# Fitting a minibinder to a mixed surface on a nitroreductase family protein

The site on this nitroreductase family protein posed a problem of mixed chemistry. Its helices carried nonpolar side chains among charged ones, while neighboring loops and a strand offered arginines and backbone groups. A binder had to cover the nonpolar surface while compensating any polar groups it cut off from water.

Target sequence: MEFRDVLQNRRSVREYQDTPIESQTVQSLIDAAILAPSAVNSQPWEFWVVLGRQRIDDLSDRAKTWLVEKVAHNPTAEAGQQRQFLATPKLSLLYHAPVLVLVAAKSFEKQASEDCCLTALSLMLSARDSGIGTCWIGLTRPWFNLAATKIELGIPETDNVVAPLVLGYPKEWPEAPGRNPAVIHWVP

Starting sequence of the 67-residue minibinder: MDVSKMTASEVLQEVEKRLKAGNKKEALKMLYDFLMVLVKGDDGGIFDIDDLEKILTLIQQLNAELQ

Computed backbone of the complex, before any changes:
């Protein structure tokens, strides 16, 4: 695929096939992702890879349970409706994806998290080039940064999970979202 | 107000305005509406962790205060 086509056709995919992604394919996407620039070439990123829908669905269910307890504690009528929606079995925060990649910075320094955003985008673009859909699941980031979650996954407490990315072969590619024209100020 | 087109930082700014005005119920509704936007998924879910944690904490606090 031409690079411009990759840029134009990358999508946040939320419906995935049952087809697994081989670990060697995930490795090749990460090999491309680390070509991203970083401050002083520090490369302050690490990747935690979870393979398998069953494992990912378990993480998703626990993240959702934590979210529901945090935000829908009050029994008001409106909060009760949102709690019921959040608790529905049909809602999956990780979209039943076959692969989860956590892009983590080696520290909580702002520059390291900015660098991790660059490698995360490079990963998503490389995935599109290979016909693989991705989605950045920002809503789960607080749960993945809990001490207990990090201990379970073997993530050092000093690491900052920046980008929870799910990957899978899409059931279909979503339609392109709109793009506003660039706002450009040509400085004389 | 249509929170579906707002960033987390923009939502927090509008929530702060309502809280300063004493409008806790409106602030809470805005936070829940934004959370539903995040849960239902639009293009991208890339948010600053500090802003997202503030949103979740504010929901929890306002729920406690309004009961």
């Amino acid at each position: 695929m031409e690079f411009r086509d990759v840029l134009q056709n990358r999508r946040s995919v939320r419906e995935y096939q049952d087809t697994p992604i081989e670990s060697q394919t995930v490795q090749s996407l990460i090999d491309a992702a680390i070509l991203a620039p970083s401050a002083v070439n520090s490369q302050p990123w690490e990747f935690w890879v979870v393979l398998g829908r069953q494992r990912i669905d378990d993480l998703s269910d626990r993240a959702k349970t934590w979210l529901v307890e945090k935000v829908a504690h009050n029994p008001t009528a409106e909060a009760g409706q949102q709690r019921q929606f959040l608790a529905t079995p049909k809602l999956s925060l990780l979209y039943h994806a076959p692969v989860l990649v956590l892009v983590a910075a080696k520290s909580f320094e702002k520059q390291a998290s900015e660098d991790c955003c660059l490698t995360a985008l490079s990963l998503m673009l490389s995935a599109r080039d290979s016909g693989i859909g991705t989605c950045w699941i920002g809503l789960t980031r607080p749960w993945f940064n809990l001490a207990a979650t990090k201990i379970e996954l073997g993530i050092p407490e000093t690491d900052n999970v920046v980008a929870p990315l799910v990957l899978g072969y899409p059931k279909e590619w979503p339609e392109a979202p709109g793009r506003n024209p660039a706002v450009i100020h040509w400085v004389p | 107000m249509d929170v579906s087109k707002m960033t987390a930082s923009e939502v927090l700014q509008e929530v702060e305005k309502r809280l300063k005005a004493g409008n806790k119920k409106e602030a809470l509704k805005m936070l829940y509406d934004f959370l539903m936007v995040l849960v239902k998924g639009d293009d991208g879910g890339i948010f600053d962790i500090d802003d997202l944690e503030k949103i979740l904490t504010l929901i929890q606090q306002l729920n406690a205060e309004l009961q």

The structures were computed, and the effect of each edit was inferred from the predicted interface rather than measured. Each step altered the binder's best sequence so far, called the template.

## Lys29Tyr

Lys29, in the binder's second helix, grazed the target's Glu78. With Lys29Tyr, predicted binding came out about equal to the template's, and the edit was set aside. The tyrosine lay against Glu78 and hydrogen-bonded to it, but such a bond may have done little more than replace bonds to water.

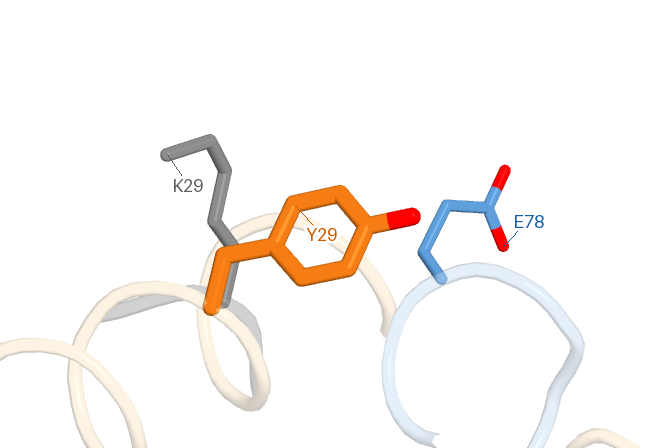
Lys29Tyr beside target Glu78, with the old side chain in gray, the new one in orange and target residues in blue. In every panel, a dashed line is a polar contact in that particular model; a bond that most other predictions lack is treated as absent in the text.

## Gln67Ser

The binder's C-terminal Gln67 rested against Asn74 and Pro75 in a target loop. Gln67Ser was a predicted gain for binding and entered the template. Serine only brushed the target's Asn74 and Thr76, so added contact did not explain the gain; perhaps a shorter side chain was easier to accommodate.

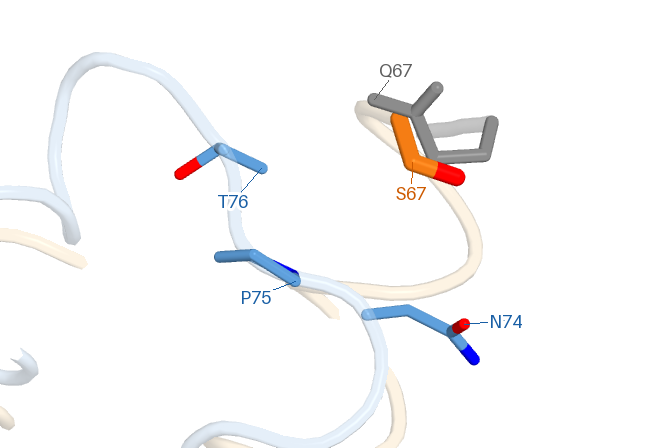
Gln67Ser with target Asn74, Pro75 and Thr76.

## Phe47Val

Phe47, in the loop joining the binder's second and third helices, lay on the target's Gly138 and made a backbone hydrogen bond to its Arg141. Compared with the template, Phe47Val gave far better predicted binding and was carried forward.

Valine kept the Gly138 contact without the hydrogen bond. Elsewhere, binder Asp43 gained a hydrogen bond to the backbone of target Ser12 and a contact with Pro177, and binder Leu28 reached target Ala79. A compact nonpolar group probably let the loop settle better than the bulky ring had.

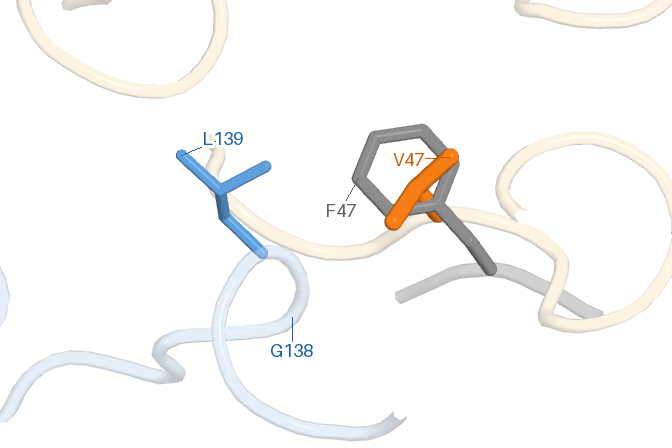
Phe47Val with target Gly138 and Leu139.

## Ile59Thr

Ile59, in the binder's third helix, contacted the target's Val71. According to the prediction, the Ile59Thr variant bound about as well as the template, which stayed unchanged. Threonine still met Val71, while binder Asn63 shifted its hydrogen bond from the backbone of target Val71 to that of Asn74. A smaller branched side chain apparently sufficed.

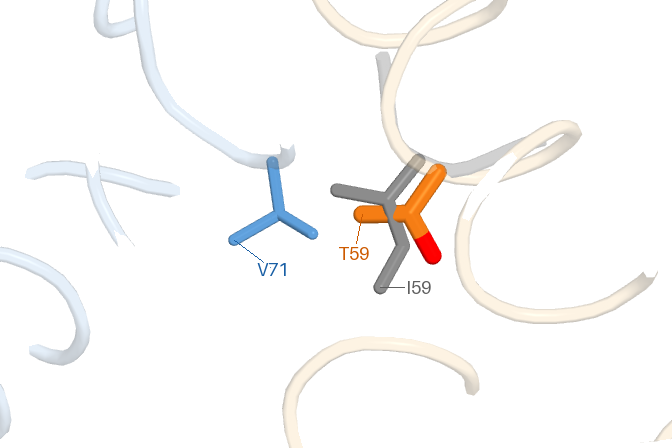
Ile59Thr beside target Val71.

## Asp42Glu, Leu56Arg and Gln60Glu

The binder's loop residue Asp42 made a backbone hydrogen bond to target Arg14. In its third helix, Leu56 nestled against the target's Trp66, Leu67, Lys70 and Val71, and Gln60 skimmed Lys70. Against the target, the triple variant was predicted to perform far worse than the template and was dropped.

Glu42 lost the Arg14 bond, Arg56 retained only Trp66 and Leu67, and Glu60 remained marginal. A positive charge on a largely nonpolar patch beside a lysine was a plausible cost, although no edit was isolated.

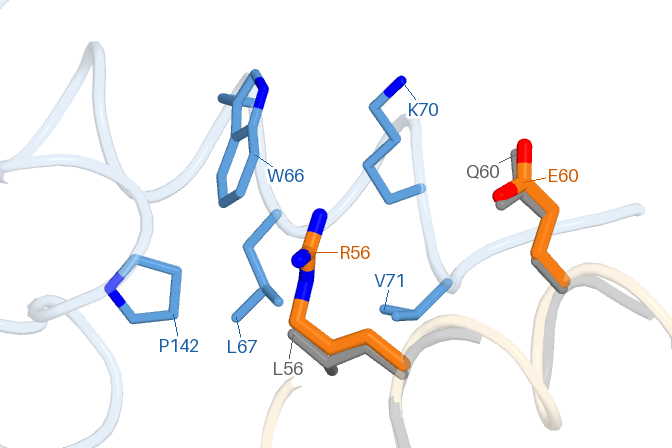
Leu56Arg and Gln60Glu with target Trp66, Leu67, Lys70, Val71 and Pro142.

## Leu52Gln

Leu52, in the binder's third helix, sat against the target's Leu139 and Pro142. With Leu52Gln, modelled binding came out far weaker than the template's, so leucine stayed.

Glutamine touched Pro142 and hydrogen-bonded to the backbone of target Gly138 and Leu139, but no longer packed against Leu139. Binder Val47 and Leu56 also lost contact with target Gly138 and Leu67, respectively. The new bonds apparently could not repay the loss of a well-fitted hydrocarbon group.

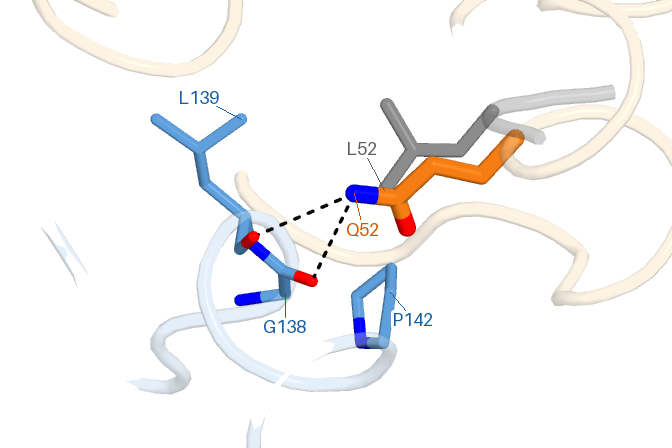
Leu52Gln with target Gly138, Leu139 and Pro142.

## Gly45Tyr

Gly45, in the binder's loop, formed a backbone-to-backbone hydrogen bond with target Gly138. Gly45Tyr was a large predicted loss for binding and was discarded. The bond disappeared, tyrosine made only glancing contact with target Trp136 and Gly138, and binder Tyr32 lost its packing against target Val71. The close approach of the backbones probably left no room for a ring.

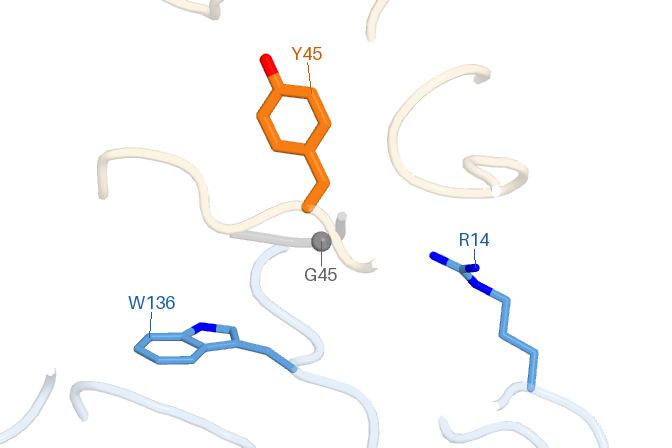
Gly45Tyr with target Arg14 and Trp136.

## Met36Val, Lys40Met and Gln60Glu

In the binder's second helix, Met36 covered the target's Gln82, Phe85 and Leu86, and Lys40 leaned on Phe85; farther along, Gln60 grazed target Lys70. Compared with the template, the variant was equivalent in predicted binding and was not retained.

Val36 and Met40 kept the same partners, and Glu60 formed a salt bridge with Lys70. The Phe85 patch seemed to accept different aliphatic groups, though opposing effects could have cancelled. The tolerance of Glu60 here also made the other edits likelier causes of the earlier triple variant's decline.

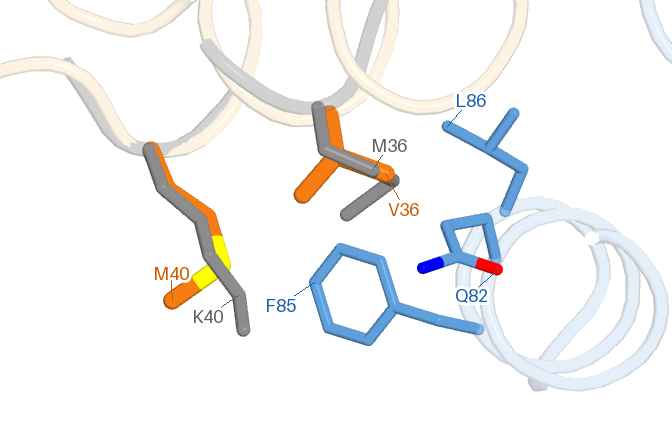
Met36Val and Lys40Met with target Gln82, Phe85 and Leu86.

## Ile49Lys

Ile49, early in the binder's third helix, touched the target's Arg141 and Pro142. According to the prediction, the Ile49Lys variant bound much like the template, so isoleucine remained. Lysine lay along target Arg141 and Asn145. Its methylenes probably supplied comparable contact while its charge stayed in water.

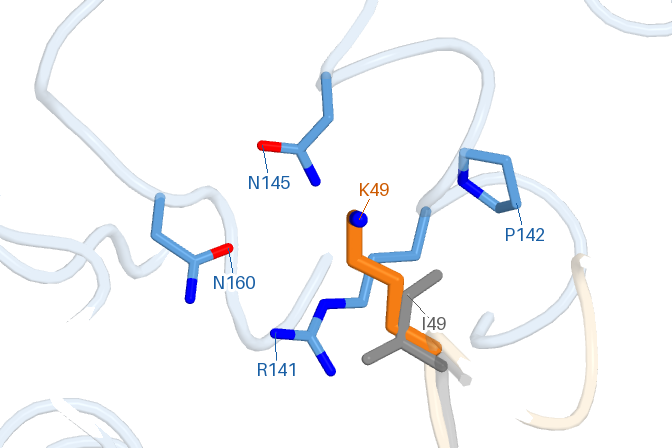
Ile49Lys with target Arg141, Pro142, Asn145 and Asn160.

## Leu56Met

Binder Leu56 occupied the patch formed by the target's Trp66, Leu67, Lys70 and Val71. Against the target, the Leu56Met variant was predicted to perform on par with the template and was not adopted. Methionine kept Trp66 and Val71 and reached target Pro142 in place of the others, suggesting that nonpolar character mattered more here than exact shape.

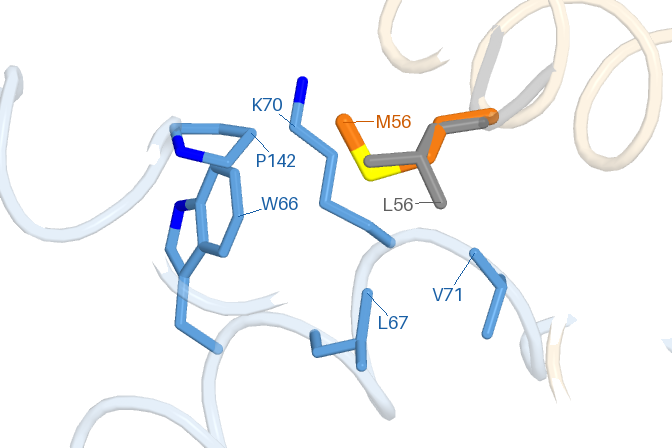
Leu56Met with target Trp66, Leu67, Lys70, Val71 and Pro142.

## Val47Thr

Val47, in the binder's loop, rested on target Gly138. With Val47Thr, predicted binding came out weaker than the template's, and valine was kept.

Threonine left Gly138 and only brushed target Arg141, while binder Asp42 lost its backbone bond to target Arg14. Threonine resembles valine with a hydroxyl in place of a methyl, so compactness alone seemed insufficient: the position apparently favored a nonpolar group too.

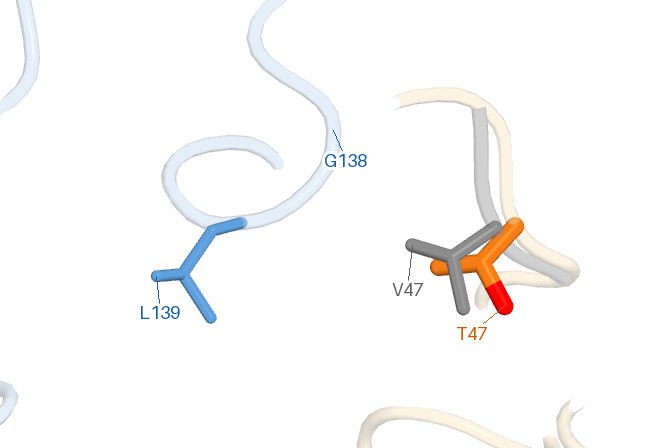
Val47Thr with target Gly138 and Leu139.

## Lys40Met, Asp42Pro and Thr57Asp

Binder Lys40 touched target Phe85, the backbone of Asp42 bonded to target Arg14, and Thr57 in the third helix had no steady partner. Together, the edits were a predicted gain for binding, and all entered the template.

Met40 stayed on Phe85, Pro42 met target Pro177, and Asp57 formed a salt bridge with target Lys70. The backbone of binder Leu38 now bonded to Arg14, and that of Gly45 to the backbone of target Trp136, although binder Asp43 lost its bond to the Ser12 backbone. Proline may have stiffened the loop and aspartate added favorable charge pairing, but the credit could not be divided.

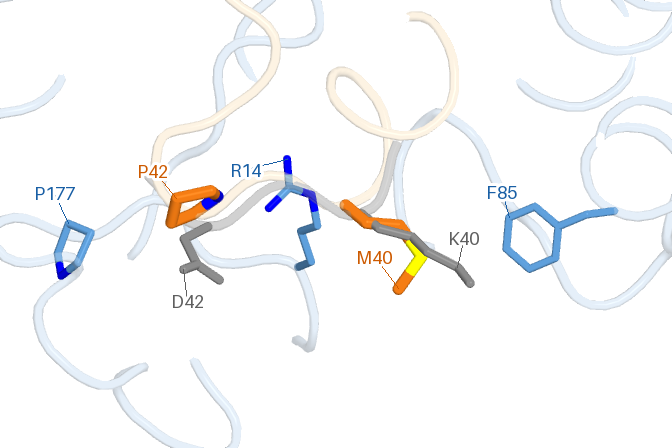
Asp42Pro and Lys40Met with target Arg14, Phe85 and Pro177.

## Leu35Val, Met36Phe and Leu52Asn

Binder Leu35 lightly touched the target's Val71, Leu86 and Leu139, Met36 covered Phe85 and Leu86, and Leu52 sat on Leu139 and Pro142. Compared with the template, the variant had far worse predicted binding and was dropped.

Val35 packed against Leu86 and Leu139, but Phe36 kept only Phe85 and Asn52 merely grazed target Gly138. Binder Leu38 and Gly44 lost backbone bonds to target Arg14 and Ser12, respectively. The polar replacement of Leu52 echoed Leu52Gln, though the other edits may have contributed.

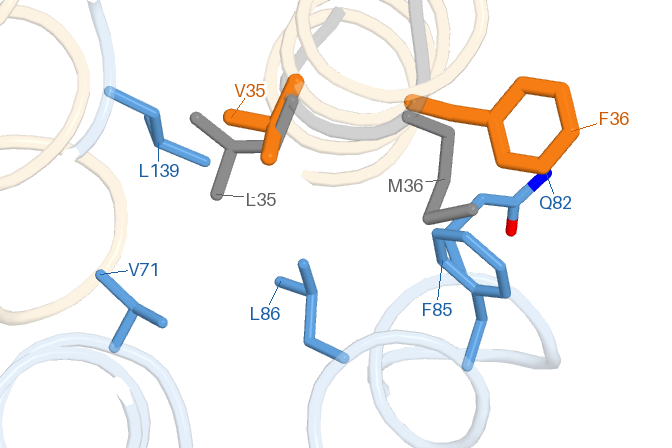
Met36Phe and Leu35Val with target Val71, Gln82, Phe85, Leu86 and Leu139.

## Lys25Met, Ile49Lys and Leu52Phe

Lys25, in the binder's second helix, had no lasting target contact; Ile49 touched target Arg141 and Pro142, and Leu52 touched Leu139 and Pro142. According to the prediction, this variant bound far worse than the template, and it was discarded.

It could not be placed reliably on the target, leaving no contacts to interpret. Because Ile49Lys alone had been neutral on an earlier template, crowding by Phe52 was a reasonable but unproven explanation.

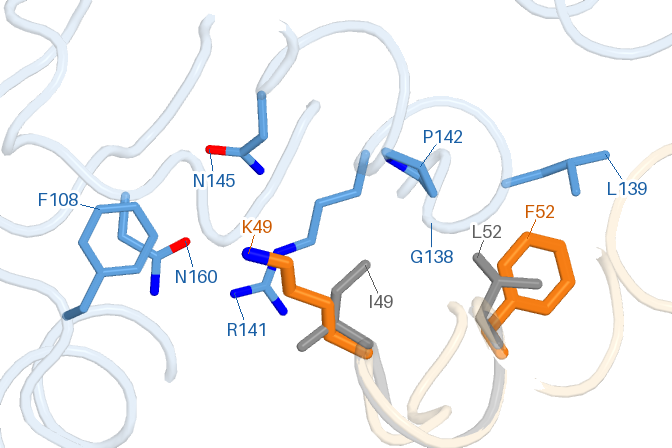
Ile49Lys and Leu52Phe, overlaid on the earlier design's pose, with target Phe108, Gly138, Leu139, Arg141, Pro142, Asn145 and Asn160.

## Tyr32Trp, Met36Leu and Leu56Glu

Tyr32, in the binder's second helix, hydrogen-bonded to the backbone of target Val71 and lay against Val71, Ala79, Gln82 and Arg83. Binder Met36 covered target Phe85 and Leu86, while Leu56 met Leu67, Lys70 and Val71. Against the target, the variant was predicted to perform far worse than the template and was not kept.

Trp32 lacked the hydrogen bond and gave up Ala79 and Arg83 while reaching target Ala72. Leu36 lost Leu86. Glu56 formed a salt bridge with Lys70 but placed a carboxylate against Leu67 and Val71. Any of these changes could have been costly.

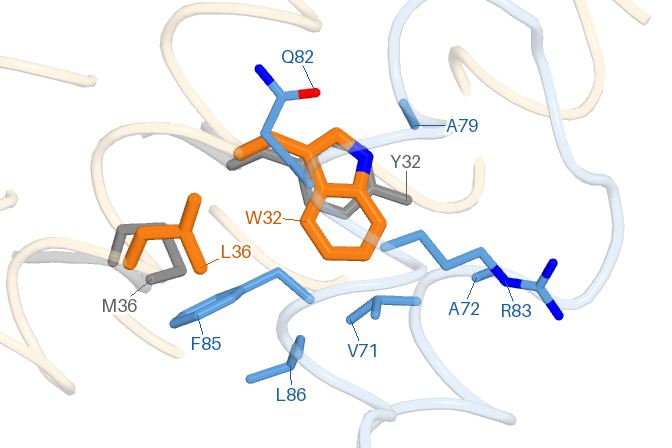
Tyr32Trp and Met36Leu with target Val71, Ala72, Ala79, Gln82, Arg83, Phe85 and Leu86.

## Lys29Arg

Binder Lys29 now lay against target Glu78. With Lys29Arg, predicted binding came out about level with the template's, and lysine stayed. Arginine only skimmed target Glu78 and Gln82. As with tyrosine, the position seemed to contribute little.

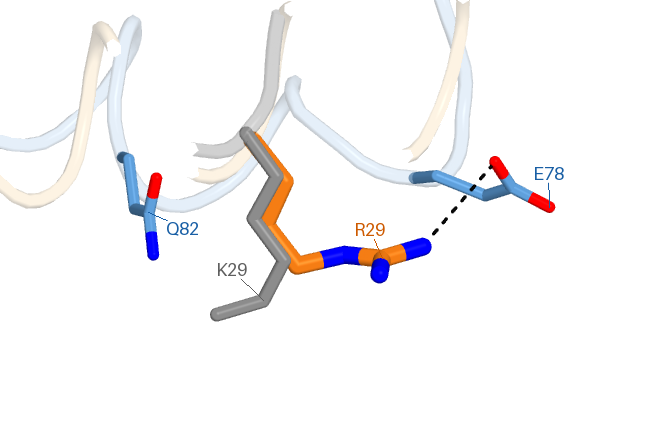
Lys29Arg with target Glu78 and Gln82.

## Gly45Ser, Val47Glu and Leu52Val

Binder Gly45 bonded to the backbone of target Trp136 and Gly138, Val47 rested on Gly138, and Leu52 on Leu139 and Pro142. The combination was a large predicted loss for binding and was set aside.

Ser45 preserved the backbone bonds, but Glu47 left Gly138 and Val52 no longer reached Leu139. Binder Tyr32 also lost its packing against target Val71, and Leu38 its bond to Arg14. Reduced nonpolar contact at positions 47 and 52 fitted earlier steps, without clearing serine.

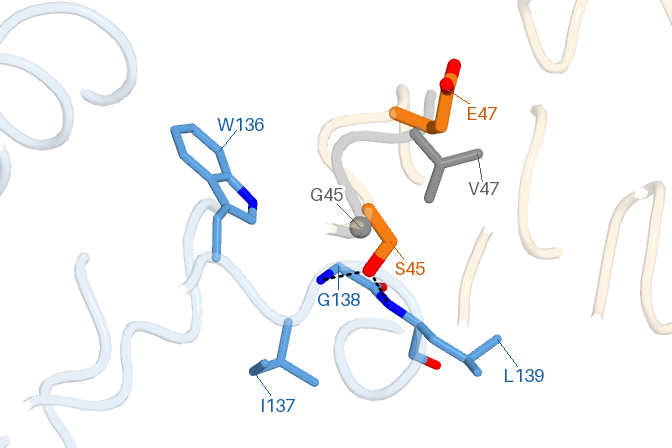
Gly45Ser and Val47Glu with target Trp136, Ile137, Gly138 and Leu139.

## The resulting design

The best design carried Lys40Met, Asp42Pro, Phe47Val, Thr57Asp and Gln67Ser. It was predicted to bind far better than the starting design, with a confidently modelled interface.

Final sequence: MDVSKMTASEVLQEVEKRLKAGNKKEALKMLYDFLMVLVMGPDGGIVDIDDLEKILDLIQQLNAELS

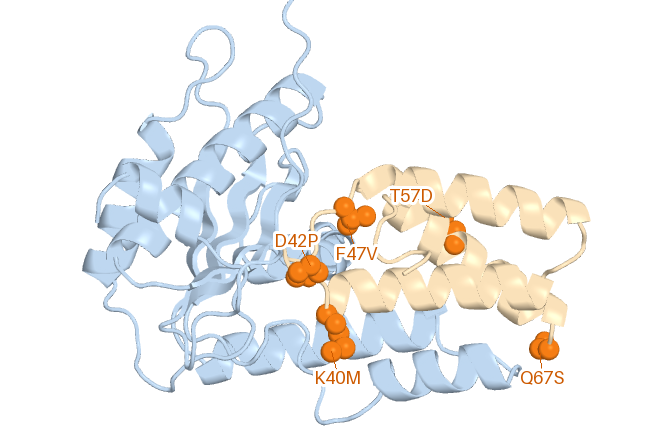
The final complex, with the target in pale blue, the binder in pale orange and side chains differing from the start as orange spheres.

## What this target asked of a binder

The predictions favored closely fitted nonpolar groups on the target's Gly138, Leu139 and Pro142: valine at binder position 47 and leucine at 52. Every variant that replaced Leu52 fared far worse, although only glutamine was tested alone. Binder position 56 accepted leucine or methionine near target Val71, and Met36 and Met40 covered the Phe85 patch. Binder Tyr32 combined packing with a hydrogen bond to the Val71 backbone, but was never varied alone.

Polar recognition centered on the binder's loop. Gly45 paired with the backbone of target Trp136 and Gly138, neighboring backbone groups engaged Ser12 and Arg14, and Asp43, never edited, formed salt bridges with Arg10 and Arg179. Binder Met40, Pro42 and Asp57 were favored as a set, as was serine alone at 67, while positions 29, 49 and 59 tolerated the replacements tried.

The predictions argued against aromatic bulk at binder positions 45 and 47, polar groups at 47 and 52, and, less certainly, charge at 56. They gave no reason to trade fitted nonpolar contact for an extra hydrogen bond or salt bridge.